The target is a YdhG-like domain-containing protein.

Target sequence: MLRPFDNYFDRLNEPVKGCLLALKDFISGFDDAITQEWKYSMPFFYHKGKMLCYFHIHKKTGEPYIGFVDGGLLDFPELVQEKRARMKILPINPEVDIDLALVGSILKASLDLRK

Starting nanobody, numbered sequentially along its chain: EVQLVESGGGLVQAGGSLRLFCAASGFTSNDYISAWLRQAPGKRREWVADISDGGNTMYADSVKDRFTISRDNAKNTVSLQMNSLKPEDTAIYFCARAEPYVDDDDGGWSGLYDYWGQGTQVTVSS

Predicted structure:
């Protein structure tokens, strides 16, 4: 029986499924202290037991994004705040190659907020 | 039973300082955002400051450099040090906790404060 975290990806259609699976592997392997957590019916990633980021699919558009819990403290033009008080999101276009260098830079900056 | 209880409010002259405390009980983990909000008479509740489970803080522009939020996970408390108080800081101050909520189309963090205290009055006289 799959964990709810794993089952989340099995329900997705391509190209979103392959895109988010690649991002999941990248984020999970980015640092030894990153763990996969199932929360609010969504995949979360924690670092040393603290919330780091999560996946969500925009209800109205069906477009995936990565939510960064500390995004409001980061200075990346690619991060979108809109109505959020603290968090920012990185919209993901599953029809193009993932910019893993960008995702890695945001992860690094997020981890650097912690000592 | 889950509870948040604020304390430390009172009357203070402009330029003075107060420290607010929020004591939490009944919570089973620390993976939440802790926040202070305030509501002046006749106005909407407004966000003042928050602190993540990782300890990273954010502040509203109106209080930046005057207020400091901190948390002590061992004591299950969050505090707000308020310096250089102004009459416009007069409000009921609420401690709140939010779990991440990701339906951001209409809500972001608004409506995601699942747990609230009863509030503590801060009055700043001129």
């Amino acid at each position: 029986m799959l964990r709810p975290f794993d089952n989340y990806f099995d329900r997705l259609n391509e190209p979103v499924k392959g895109c988010l699976l690649a991002l999941k592997d990248f984020i999970s392997g980015f640092d030894d202290a990153i763990t996969q957590e199932w929360k609010y019916s969504m995949p979360f990633f924690y670092h040393k037991g603290k919330m780091l980021c999560y996946f969500h699919i925009h209800k109205k558009t069906g477009e995936p994004y990565i939510g960064f819990v500390d995004g409001g403290l980061l200075d990346f033009p690619e991060l979108v705040q809109e109505k959020r008080a603290r968090m920012k999101i990185l919209p993901i276009n599953p029809e193009v190659d993932i910019d893993l260098a960008l995702v890695g830079s945001i992860l690094k900056a997020s981890l650097d907020l912690r000592k | 039973e889950v509870q948040l209880v604020e304390s430390g409010g009172g009357l203070v002259q402009a330029g003075g300082s107060l420290r607010l405390f929020c004591a939490a009980s009944g919570f089973t983990s620390n993976d939440y955002i802790s926040a202070w909000l305030r509501q002046a008479p006749g106005k909407r509740r407004e966000w003042v400051a928050d602190i993540s489970d990782g300890g990273n803080t954010m502040y509203a522009d109106s209080v930046k450099d005057r207020f400091t939020i901190s948390r002590d996970n061992a004591k299950n408390t969050v505090s707000l040090q308020m310096n250089s108080l102004k009459p416009e800081d007069t409000a009921i101050y609420f401690c709140a906790r939010a779990e991440p909520y990701v339906d951001d189309d209409d809500g972001g963090w608004s409506g995601l404060y699942d747990y609230w205290g009863q509030g503590t009055q801060v009055t700043v006289s001129s």

All structures and outcomes here are computed predictions, and none is a laboratory measurement.

Trial 1, D31Y, is expected to give a much weaker binder than the start. In CDR1, D31 forms a salt bridge with target K39 and a hydrogen bond to target Y46. Tyrosine removes the charge and adds a bulky ring, which probably disrupts this pairing, though the variant cannot be placed reliably on the target.

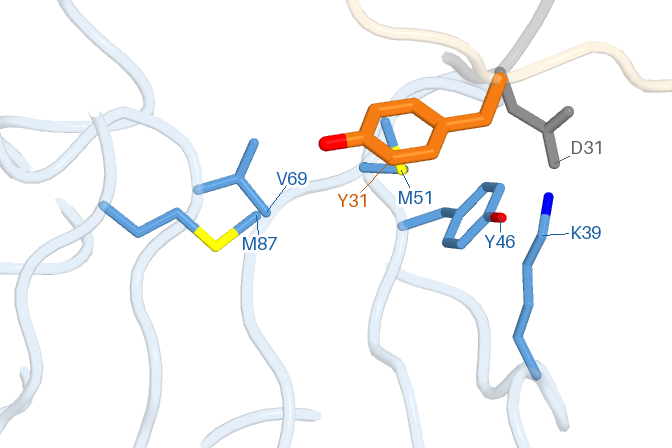
D31Y is overlaid on the earlier pose, with the old side chain gray, the new one orange and target K39, Y46, M51, V69 and M87 blue. In every panel, a dashed line is a polar contact in that particular model; the text counts only contacts that most of the models share.

Trial 2 makes S52T in CDR2, and predicted binding is far weaker than the start's. S52 only grazes target D70 and R86. Threonine keeps the hydroxyl but adds a methyl branch, so crowding is a plausible cause, although there is no dependable pose to confirm it.

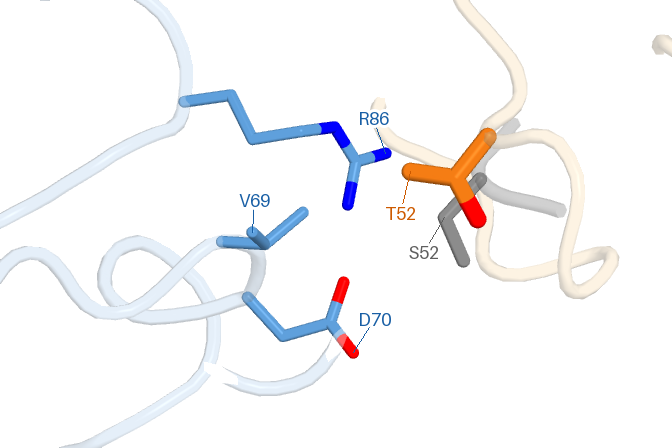
S52T is shown beside target V69, D70 and R86.

Trial 3, D31E+Y32F, also yields a much weaker predicted binder, with no clear binding mode. Glutamate keeps the charge but lengthens the side chain that meets target K39 and Y46, while phenylalanine removes the hydroxyl from a residue that brushes target M51. Both CDR1 mutations look conservative, and either could be responsible.

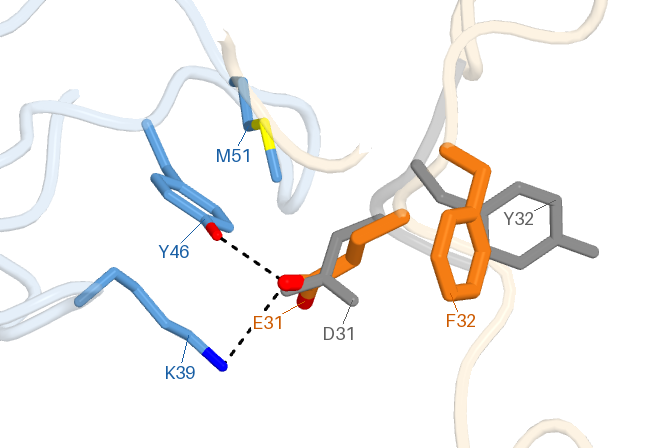
D31E+Y32F appears with target K39, Y46 and M51.

With T57A+E99F, trial 4 is expected to be a much stronger binder, and it replaces the start as the current lead. Position 57 in CDR2 stays at the fringe of target L73 and R86. In CDR3, F99 lies against target Y40 as glutamate did, and an aromatic ring may suit that neighbour better than a partly buried charge, though neither mutation is tested alone. Elsewhere, binder V102 gains a backbone hydrogen bond to target R84, and binder D103 loses its salt bridge to target K59.

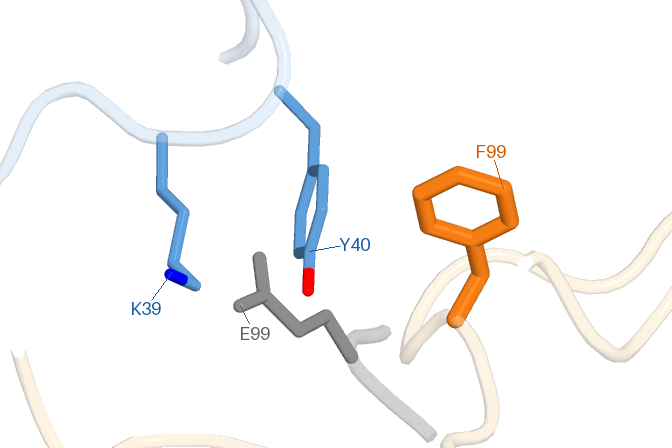
E99F is shown with target K39 and Y40.

Trial 5 adds Y101D to the current lead and leaves expected binding about the same, so it is not kept. The CDR3 tyrosine rests against target M42, Y54 and H56, whereas aspartate hardly reaches H56. Backbone hydrogen bonds from binder P100 to target Y54 and from binder V102 to target R84 also disappear. The contacts do not explain why these losses cost so little.

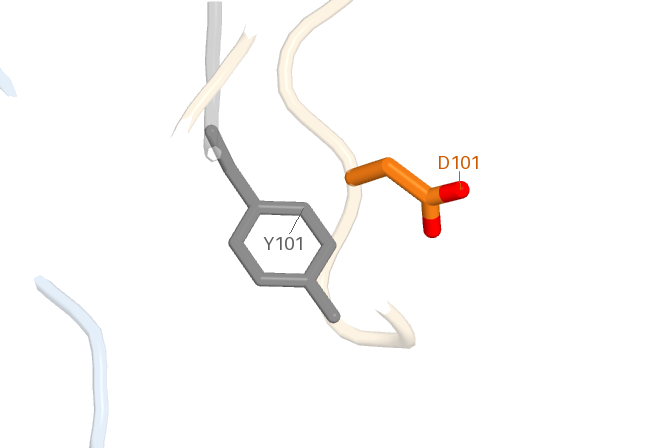
Y101D is shown with the old binder laid onto the new pose.

In trial 6, D53Y+D104W makes for a far weaker predicted binder. D53 in CDR2 sits against target K50 and M51 and hydrogen bonds to the M51 backbone, while D104 in CDR3 only skims target E82 and K83. With large aromatics replacing both acids, no reliable pose emerges. Losing the D53 bond is a reasonable suspect, but the tryptophan could matter too.

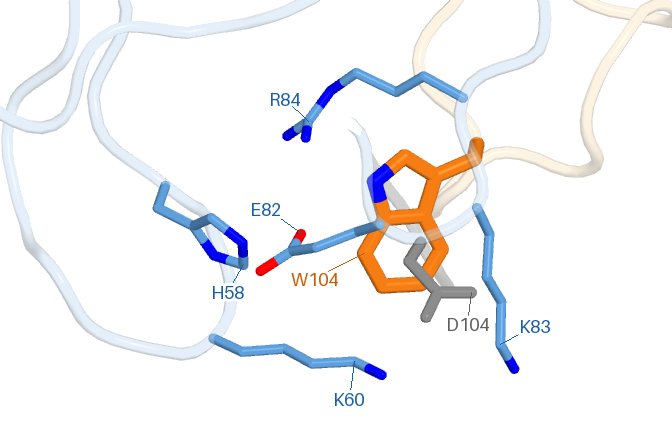
D104W is drawn among target H58, K60, E82, K83 and R84.

Trial 7, G54A+M58L, is expected to be a stronger binder and becomes the current lead. Both mutations lie in CDR2. The new methyl at position 54 meets target K50 and R114, where glycine scarcely reached K50, and leucine keeps methionine's contacts with target G72, L73 and R86. A snugger CDR2 may explain the gain, but the credit belongs to the pair. Other loops adjust too: binder V102 gains contact with target H56, while binder D31 and Y101 lose packing against target K39 and M42, respectively.

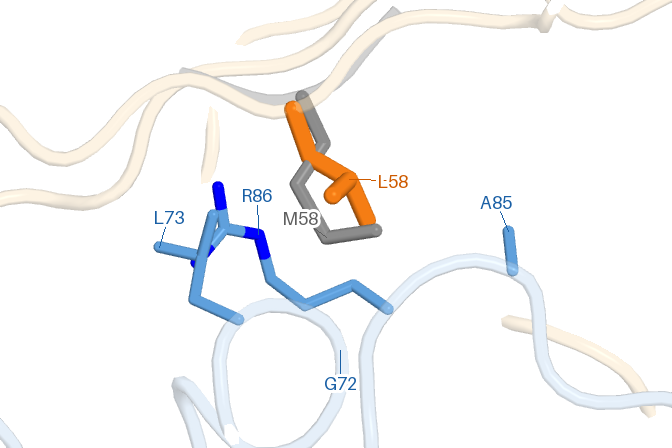
M58L appears with target G72, L73, A85 and R86.

Trial 8 introduces A98G, and the result is a much stronger predicted binder that takes over as the current lead. A98 in CDR3 has no steady target contact, and glycine only brushes target Y40. The larger change is next door, where binder F99 now also reaches target Y54, V69 and M87. Removing the methyl probably gives the loop the room or flexibility to seat that ring more deeply. The gain comes despite binder V102 leaving target H56 and binder D103 losing a salt bridge to target R84.

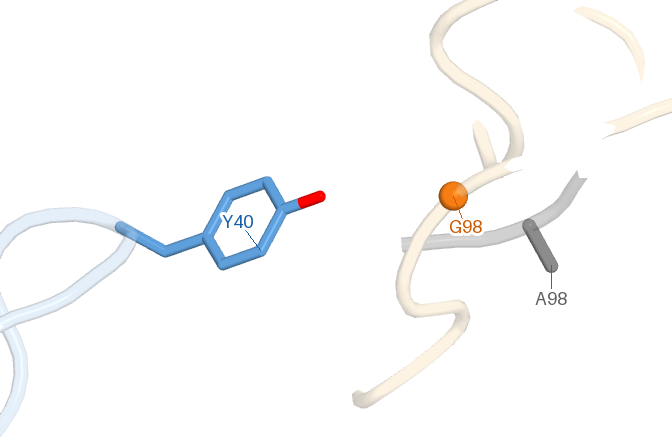
A98G is shown next to target Y40.

Trial 9, A57Y+Y101N, is expected to bind more weakly than the current lead. Tyrosine at 57 remains as peripheral to target L73 and R86 as alanine. Y101 contacts target M42, Y54 and H56 and makes backbone hydrogen bonds to target Y65 and R84, while asparagine holds no steady contact. Binder V102 takes over the packing partners. Since Y101D was neutral earlier, either the ring matters more in this lead or A57Y contributes to the decline.

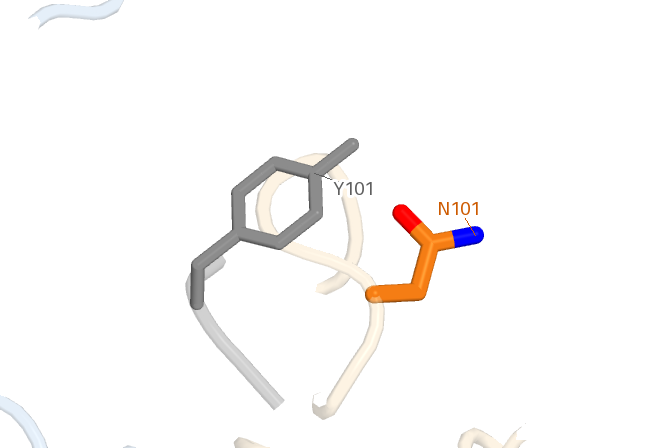
Y101N is shown with the old binder superimposed on the new pose.

For trial 10, P100L, the prediction is a much weaker binder. This CDR3 proline touches target M87, and leucine extends to target F44, M51, Y54 and V69 as well. However, binder F99 loses target V69 and binder Y101 loses target Y54. Leucine may compete with its neighbours for the same hydrophobic surface while removing proline's restraint on the loop, so a side chain can touch more and still fit less well.

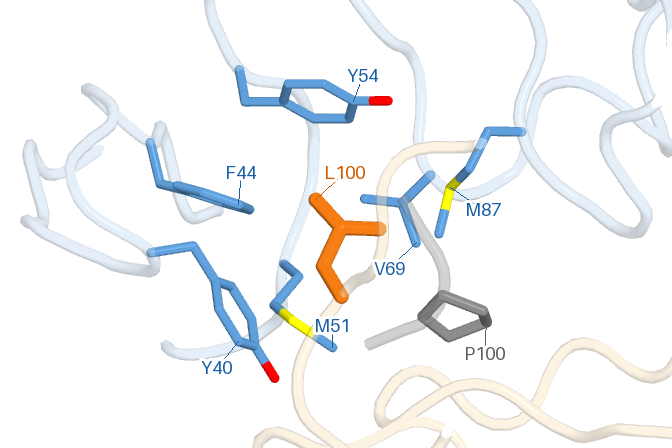
P100L is shown with target Y40, F44, M51, Y54, V69 and M87, the old binder laid onto the new pose.

Trial 11 combines S52D+F99P, and expected binding falls sharply, with no trustworthy pose. In the current lead, S52 hydrogen bonds to target D70, and F99 nestles among target Y40, M42, F44, M51, Y54, V69 and M87. Aspartate would put a like charge beside D70, and proline would remove the aromatic ring and constrain the backbone. Either might be enough.

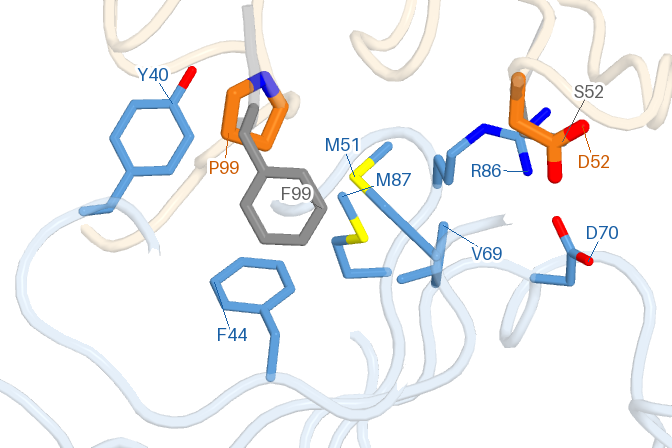
S52D+F99P is overlaid on the earlier pose with target Y40, F44, M51, V69, D70, R86 and M87.

Trial 12, D53G+D105L, is likewise expected to be a far weaker binder. Glycine gives up the hydrogen bond to the target M51 backbone and retains only a glancing contact with target K50. In CDR3, leucine trades a salt bridge with target K60 for contact with target K83. CDR1 also loosens, as D31 loses its backbone bond to target K39, although N30 gains a bond to target K50. The lost polar anchors probably matter, but their shares cannot be separated.

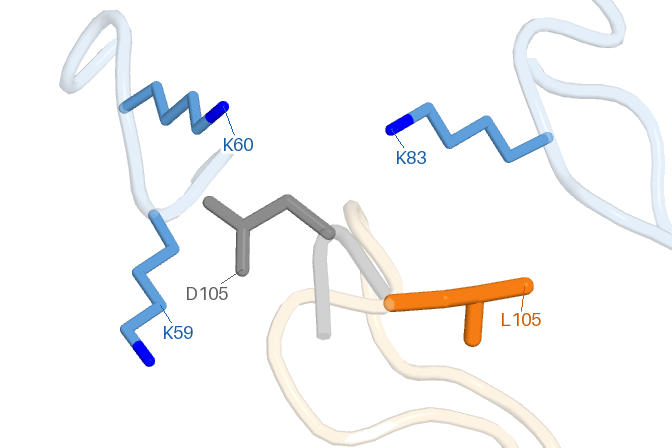
D105L appears with target K59, K60 and K83.

Trial 13 makes F99V with essentially no change in predicted binding, and the current lead keeps phenylalanine. Valine still meets target Y40, F44 and M51, and adds contact with target K39 and a backbone hydrogen bond to Y40. These may offset its shorter reach into the hydrophobic patch. The salt bridge from binder D105 to target K60 also goes, suggesting that it is dispensable here.

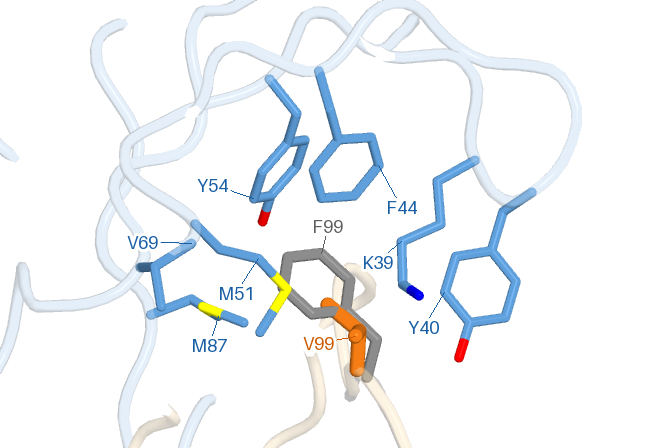
F99V is drawn among target K39, Y40, F44, M51, Y54, V69 and M87.

In trial 14, S52E+D103R gives a much weaker expected binder in a shifted pose. Glutamate loses serine's hydrogen bond to target D70 and leans on target R86 instead. D103 in CDR3 lies along target E82, K83 and R84, close to the like charge of E82. Arginine might seem a remedy, but it leaves that loop and makes a backbone hydrogen bond to target H56. Repulsion between binder E52 and target D70 could contribute to the shift.

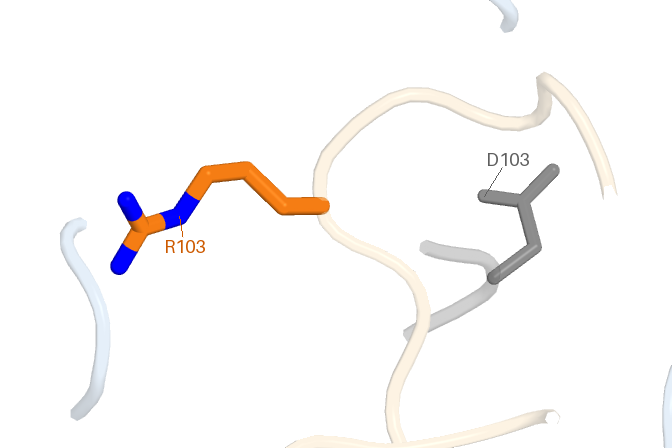
D103R is shown with the old binder laid onto the new pose.

Trial 15, D53T+D103Y, is expected to be a weaker binder. Threonine preserves the hydrogen bond to the target M51 backbone but loses target K50, and tyrosine finds no steady partner in place of target E82, K83 and R84. Binder D31 and I33 also lose contact with target M51 and M87, respectively. Keeping the backbone bond may be why the decline is smaller than with the other D53 variants, though each carries a different second mutation.

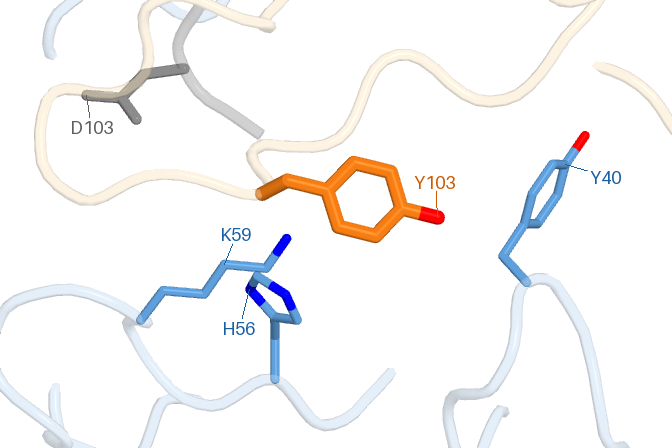
D103Y is shown with target Y40, H56 and K59, the old binder superimposed on the new pose.

The best design overall is that of trial 8, which carries G54A+T57A+M58L+A98G+E99F. It has a confidently modelled interface and is expected to be a much stronger binder than the start.

Final sequence: EVQLVESGGGLVQAGGSLRLFCAASGFTSNDYISAWLRQAPGKRREWVADISDAGNALYADSVKDRFTISRDNAKNTVSLQMNSLKPEDTAIYFCARGFPYVDDDDGGWSGLYDYWGQGTQVTVSS

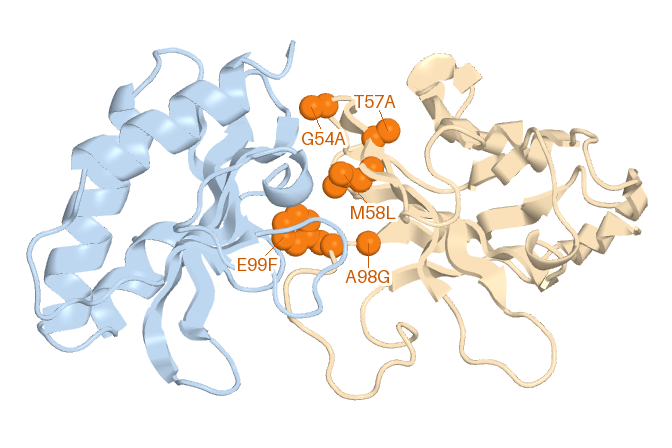
The whole final complex shows the target in pale blue and the binder in pale orange, with side chains that differ from the start as orange spheres.

The predictions favor a binder that sets a hydrophobic side chain at position 99 against the target patch around Y40, F44 and M51. Phenylalanine and valine both serve, with glycine at 98 and proline at 100 alongside. In CDR2, alanine at 54 and leucine at 58 are favored as a pair, while alanine at 57 is supported only together with E99F. Binder Y101 covers target M42, Y54 and H56, though the evidence that it is needed is mixed.

Around this core, the predictions favor keeping short polar side chains on the binder: D31 for target K39 and Y46, S52 for target D70, and D53 for target K50 and the M51 backbone. Binder D50 and N56 also hold target R86 and D70 in the model, but neither is varied. The changes to avoid most clearly are tyrosine at 31, threonine at 52 and leucine at 100. On the less direct evidence of paired mutations, the predictions also disfavor acids at 52, proline at 99, and replacing D53 or D103.